# Nanobody design against an FeS cluster biogenesis domain-containing protein

The target is an FeS cluster biogenesis domain-containing protein from Thermoactinomycetaceae.

Target sequence: MKISTEANEFLKKLMKKRNKSGIRIGYNESSTCGLSNFNLIFDHFKNGDYVKVKNGLTIYYRDDVASYLHRLYISFENGRLELRDIE

Starting nanobody, numbered sequentially along the chain: QVQLVESGGGLVQAGGSLRLSCAASGRTLSTYNVGWFRQAPGKEREIVGAIDASGSQTYYADSVRGRVTISRDYAQNTVYLQMNSLKPEDTAVYYCAATRDRGGTLVFRPNGDGYWGQGTQVTVSS

All structures and binding changes here are computed from modelled interfaces rather than measured.

## The CDR2 loop

The first mutant has glycine in place of the nanobody's Ala53, and predicted binding is much stronger. The starting design has no reliable bound arrangement, and although the mutant gains one, Gly53 itself makes no persistent contact with the target. The benefit is probably indirect, perhaps because losing the methyl group lets CDR2 adopt a different shape. This mutant becomes the baseline.

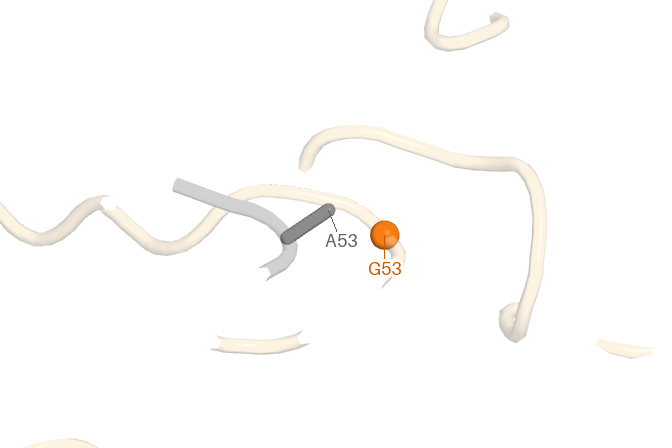
Glycine in place of Ala53, with no target residue near enough to draw; close-ups show the old side chain in gray, the new one in orange and target residues in blue. Only one of the repeated predictions is pictured each time, with dashes for its possible hydrogen bonds; the text counts only contacts that most of the models share.

## CDR3 beside target residues 52 to 54

Tryptophan in place of Thr105, in CDR3, is predicted to destabilize the complex greatly. The threonine hydrogen-bonds to the target's Lys52 and rests against both Lys52 and Lys54, whereas the mutant cannot be placed with confidence. A large, mostly nonpolar ring seems a poor replacement for a small polar group between these lysines.

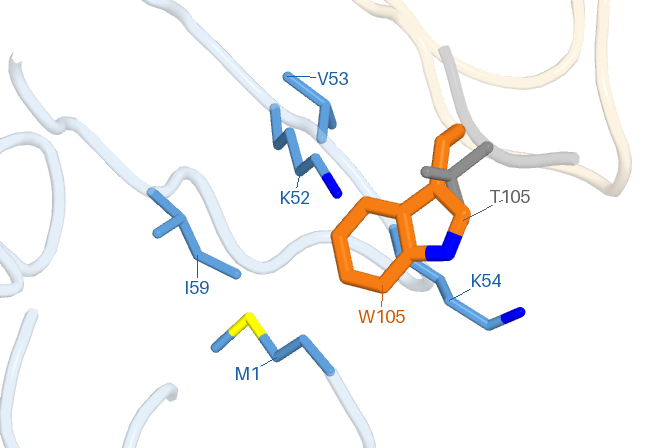
Tryptophan in place of Thr105, with target residues including Lys52, Val53 and Lys54.

With valine in place of Leu106, the predicted effect is strongly negative. Leu106 forms a main-chain hydrogen bond with the target's Val53, and the substitution leaves no dependable binding mode. Valine has the same backbone groups, so that bond alone does not explain the result; the shorter side chain may support the loop less well.

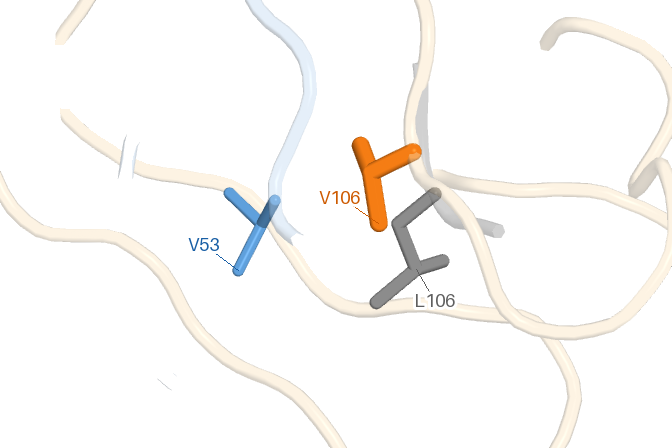
Valine in place of Leu106, beside the target's Val53.

## CDR2 and the neighboring framework

Valine in place of Tyr59 is predicted to be highly deleterious. The tyrosine lies against the target's Val53 and Gly56, but valine reaches only Val53. In the framework, Ile47 gains contacts with target Val51 and Val53, and Asp62 with Lys12. CDR3, however, loses the hydrogen bonds from Thr105 and Leu106, along with Pro110's contact with target Tyr50. The ring may help hold the nanobody at an angle that lets CDR3 engage.

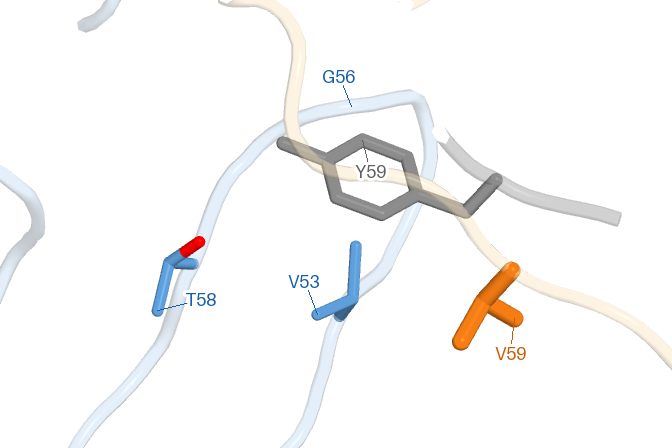
Valine in place of Tyr59, with the target's Val53, Gly56 and Thr58.

## CDR3 along target residues 48 to 54

Predicted binding is far weaker with tyrosine in place of Pro110. The proline nestles against the target's Gly48, Asp49 and Tyr50, where a loop runs into a strand, and the mutant has no well-defined placement. Proline is compact and restricts the backbone, and tyrosine plausibly gives up both advantages.

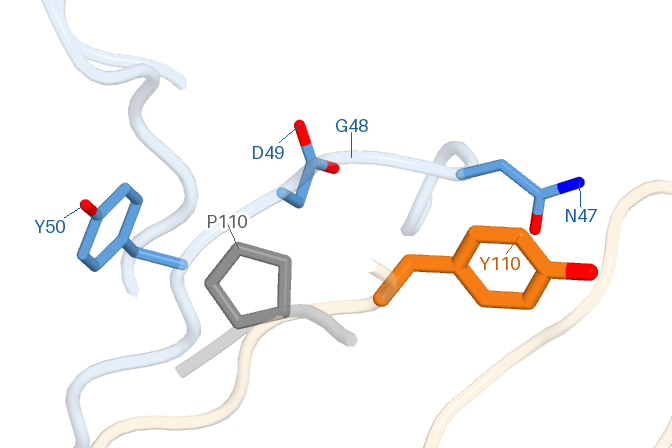
Tyrosine in place of Pro110, near target residues Asn47 to Tyr50.

Asparagine in place of Phe108 has a large negative predicted effect. In the baseline, the backbone of Phe108 hydrogen-bonds to that of the target's Val51. The mutant docks differently, with Asn108 only grazing Asp49 and Tyr50. Since the lost bond belongs to the main chain, the phenyl ring may serve to keep CDR3 in a shape that can form it.

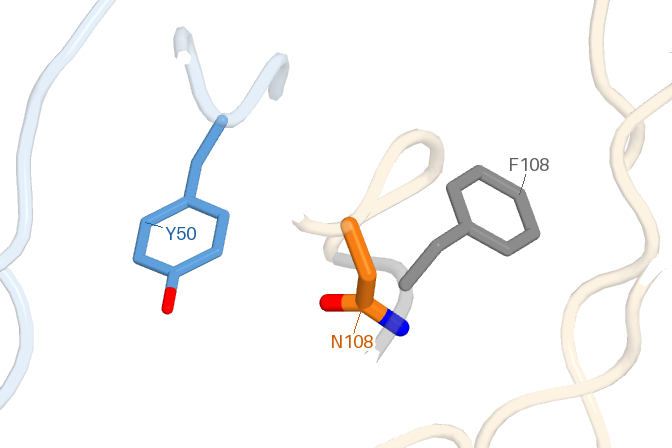
Asparagine in place of Phe108, near the target's Tyr50, with the old binder superimposed on the new pose.

Isoleucine in place of Val107 is predicted to destabilize the complex severely. Valine sits against the target's Lys52, but with isoleucine no credible complex emerges. The two differ by a single methylene group, so space here may be tight, though the contacts do not establish a clash.

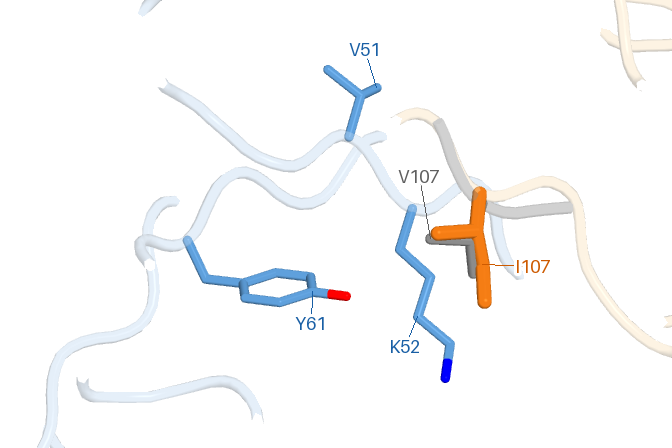
Isoleucine in place of Val107, with the target's Val51, Lys52 and Tyr61.

Aspartate in place of Thr105 is predicted to be beneficial. It stays in contact with the target's Lys52 and Lys54 and exchanges threonine's hydrogen bond to Lys52 for salt bridges to both. Residues two apart on a strand point the same way, which likely lets one short acidic side chain serve both positive charges. Asp105 joins Gly53 in the baseline.

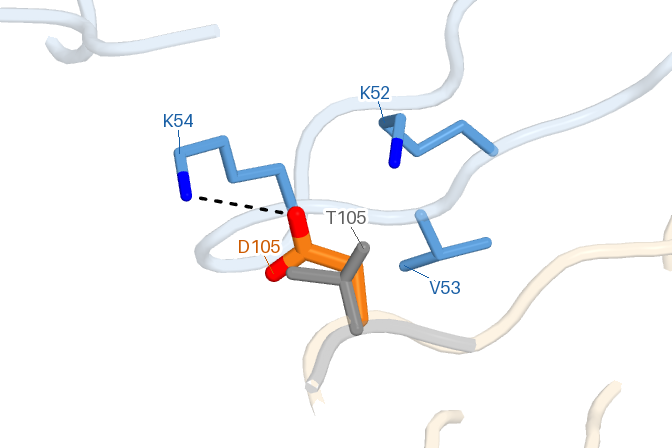
Aspartate in place of Thr105, alongside the target's Lys52, Val53 and Lys54.

Phenylalanine in place of Leu106 is predicted to stabilize the complex. The main-chain hydrogen bond to the target's Val53 remains, and the new residue also packs against that valine. The added hydrophobic contact appears to outweigh the loss of one between the nanobody's Trp116 and the target's Phe45. The baseline now carries Phe106 as well.

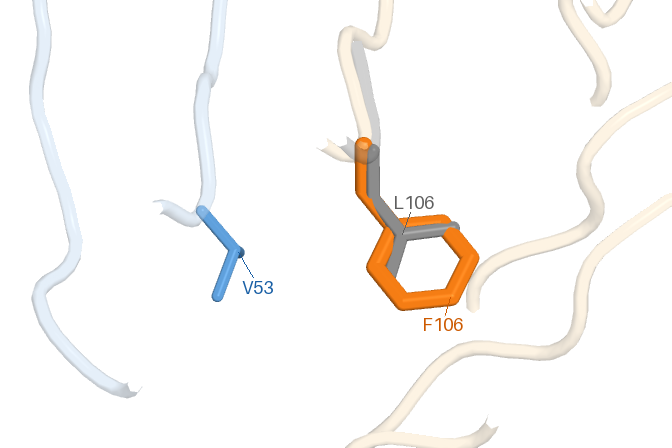
Phenylalanine in place of Leu106, beside the target's Val53.

For phenylalanine in place of Asp105, predicted binding is much weaker. The aspartate's salt bridges to target Lys52 and Lys54 are no longer possible, and the model finds no convincing way to seat the mutant. Together with the tryptophan result, this suggests that the lysine pair is poorly matched by a bulky aromatic group.

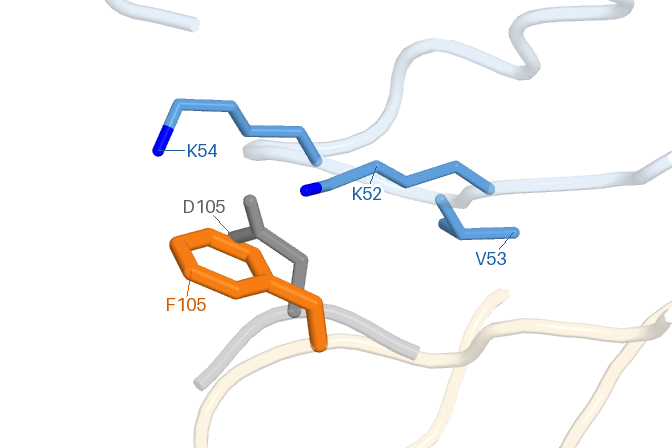
Phenylalanine in place of Asp105, with the target's Lys52, Val53 and Lys54.

Lysine in place of Pro110 is predicted to be strongly deleterious. Proline's contacts with target Gly48, Asp49 and Tyr50 disappear, and the lysine forms no lasting interaction, even with the oppositely charged Asp49. As with tyrosine, the likely cost is the loss of proline's shape and rigidity.

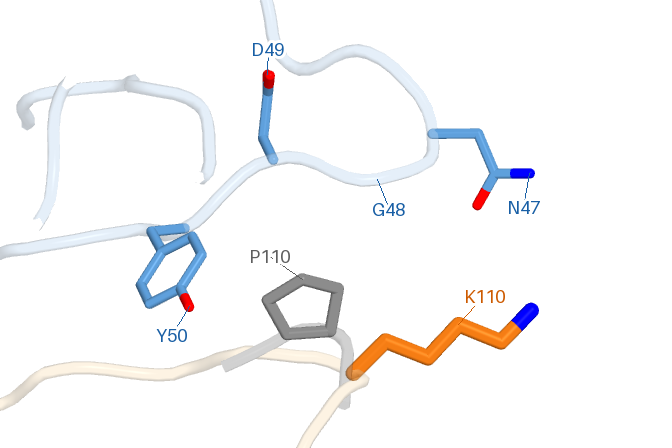
Lysine in place of Pro110, near target residues Asn47 to Tyr50.

The predicted effect of valine in place of Phe106 is large and negative. The backbone hydrogen bond to the target's Val53 survives this time, but the packing against it is lost. Valine has now fallen far behind both leucine and phenylalanine, which suggests that this position needs more hydrophobic bulk than it offers.

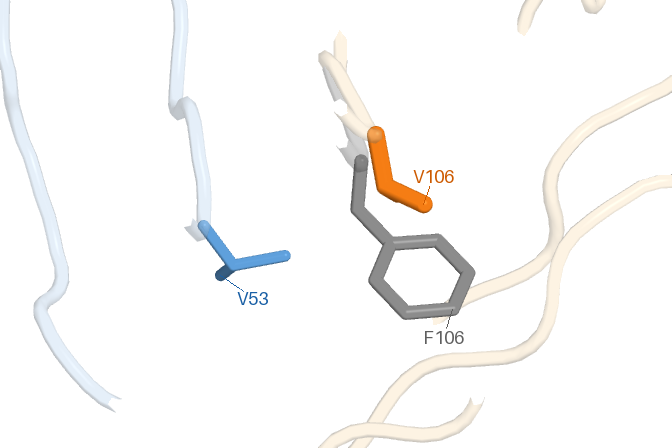
Valine in place of Phe106, beside the target's Val53.

Glutamine in place of Phe108 makes predicted binding far weaker. Where the baseline has a main-chain hydrogen bond to the target's Val51, the mutant has no trustworthy docked structure at all. Glutamine's extra length does not remedy what is seen with asparagine, consistent with a need for a large nonpolar side chain to organize the loop.

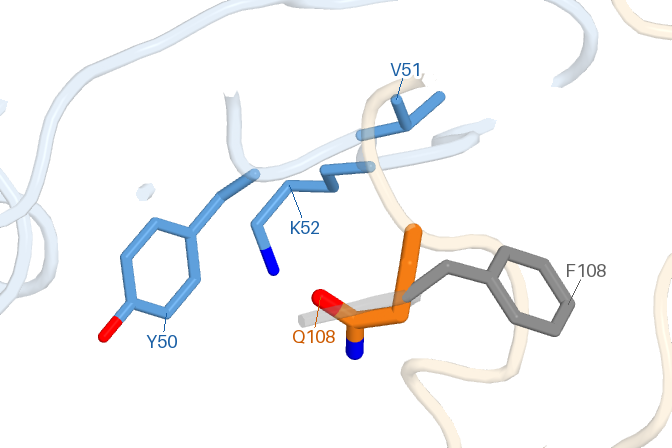
Glutamine in place of Phe108, with the target's Tyr50, Val51 and Lys52, and the mutant superimposed on the earlier design's pose.

Lysine in place of Arg109 is predicted to be neutral. Both residues lie against the target's Tyr50, and both offer a long aliphatic stem with a positive tip, so the guanidinium group seems dispensable. The baseline keeps Arg109.

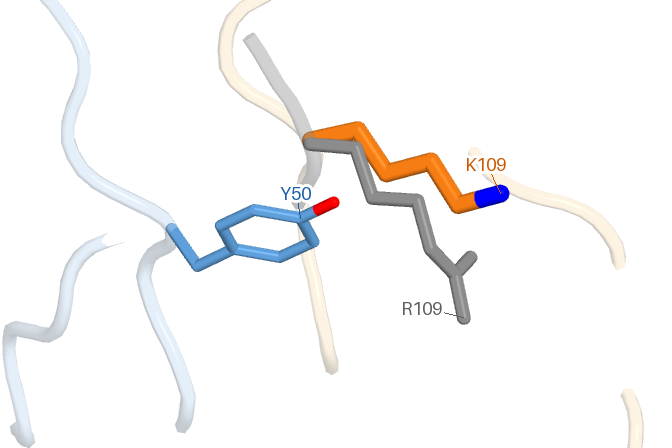
Lysine in place of Arg109, beside the target's Tyr50.

Threonine in place of Asp105, a return to the original residue, is predicted to destabilize the complex greatly. The threonine still touches the target's Lys54, but both salt bridges are gone. A new hydrogen bond from the nanobody's Tyr59 to target Thr58 does not compensate. Because the two residues are similar in size, the comparison points to charge as aspartate's main advantage.

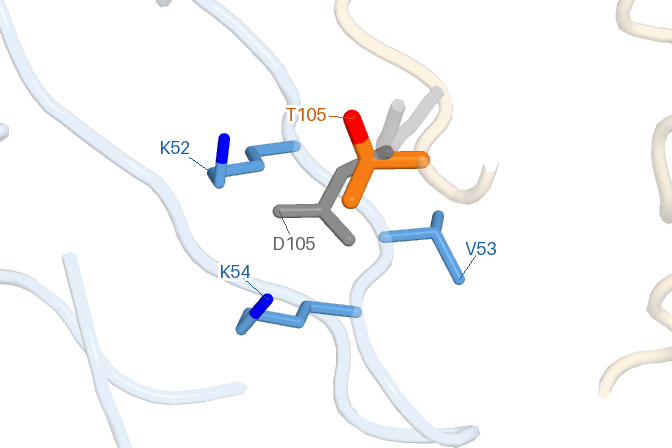
Threonine in place of Asp105, with the target's Lys52, Val53 and Lys54.

## CDR2 and CDR3 around target Val53

With asparagine in place of Tyr59, predicted binding is much weaker. Like valine, it keeps the contact with target Val53 and loses Gly56. The nanobody's Ile47 picks up contacts with target Val51 and Thr58, but its Arg65 comes close to the like-charged Lys12, and its Asp62 loses a salt bridge to Lys16. Phe106 and Val107 also stop packing against target Val53 and Lys52, respectively. A smaller residue here, polar or not, seems to shift the whole interface.

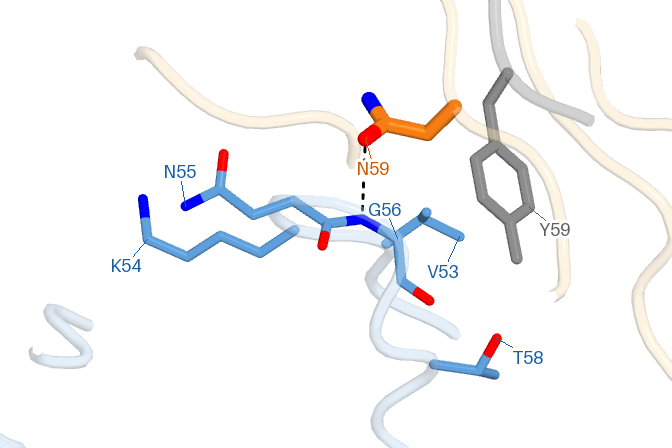
Asparagine in place of Tyr59, with target residues including Val53, Gly56 and Thr58.

Isoleucine in place of Phe106 leaves predicted binding about the same. It retains the backbone hydrogen bond to target Val53 without phenylalanine's packing, while new hydrogen bonds from Tyr59 to target Thr58 and from Arg109 to target Tyr50 may make up the difference. An aromatic ring is thus apparently not essential, and branching near the backbone is unlikely to explain the valine results, since isoleucine shares it. Phe106 stays in the baseline.

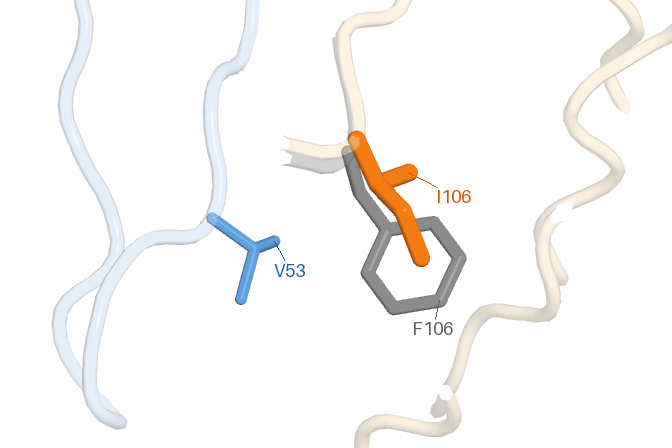
Isoleucine in place of Phe106, beside the target's Val53.

## The interface as a whole

The best design carries glycine in place of Ala53, aspartate in place of Thr105 and phenylalanine in place of Leu106. Its interface is modelled with confidence, and its predicted binding is far stronger than that of the starting nanobody.

Final sequence: QVQLVESGGGLVQAGGSLRLSCAASGRTLSTYNVGWFRQAPGKEREIVGAIDGSGSQTYYADSVRGRVTISRDYAQNTVYLQMNSLKPEDTAVYYCAATRDRGGDFVFRPNGDGYWGQGTQVTVSS

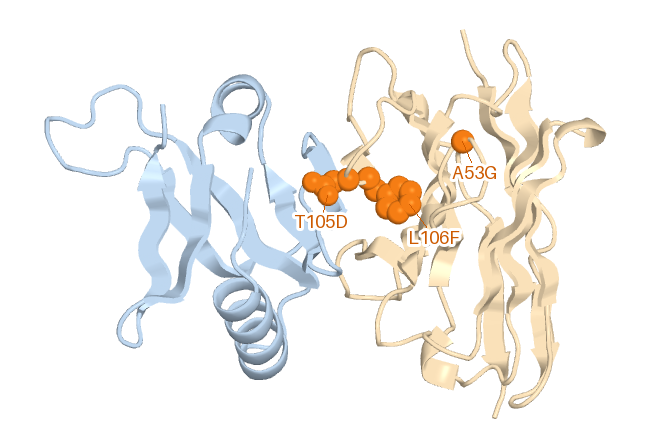
The whole final complex, with the target in pale blue, the nanobody in pale orange and the side chains that differ from the start as orange spheres.

The predictions favor a CDR3 that runs along the target strand from Tyr50 to Lys54, with main-chain hydrogen bonds from nanobody positions 106 and 108 to Val53 and Val51. Along this stretch they favor aspartate at 105 for the two lysines, a hydrophobic residue larger than valine at 106 (phenylalanine or isoleucine ahead of leucine), valine at 107 and phenylalanine at 108. Position 109 accepts arginine or lysine against Tyr50, and proline at 110 fits target residues 48 to 50.

In CDR2, the predictions favor glycine at 53 and tyrosine at 59, the latter spanning target Val53 and Gly56. The framework adds contacts whose importance is untested: Phe37 with target Val51, Glu44 with His44, Arg45 with Phe45, and a salt bridge from Asp62 to Lys16.

The substitutions to avoid, by these predictions, are aromatic residues or loss of the charge at 105, valine at 106, isoleucine at 107, polar amides at 108, tyrosine or lysine at 110, and small side chains at 59.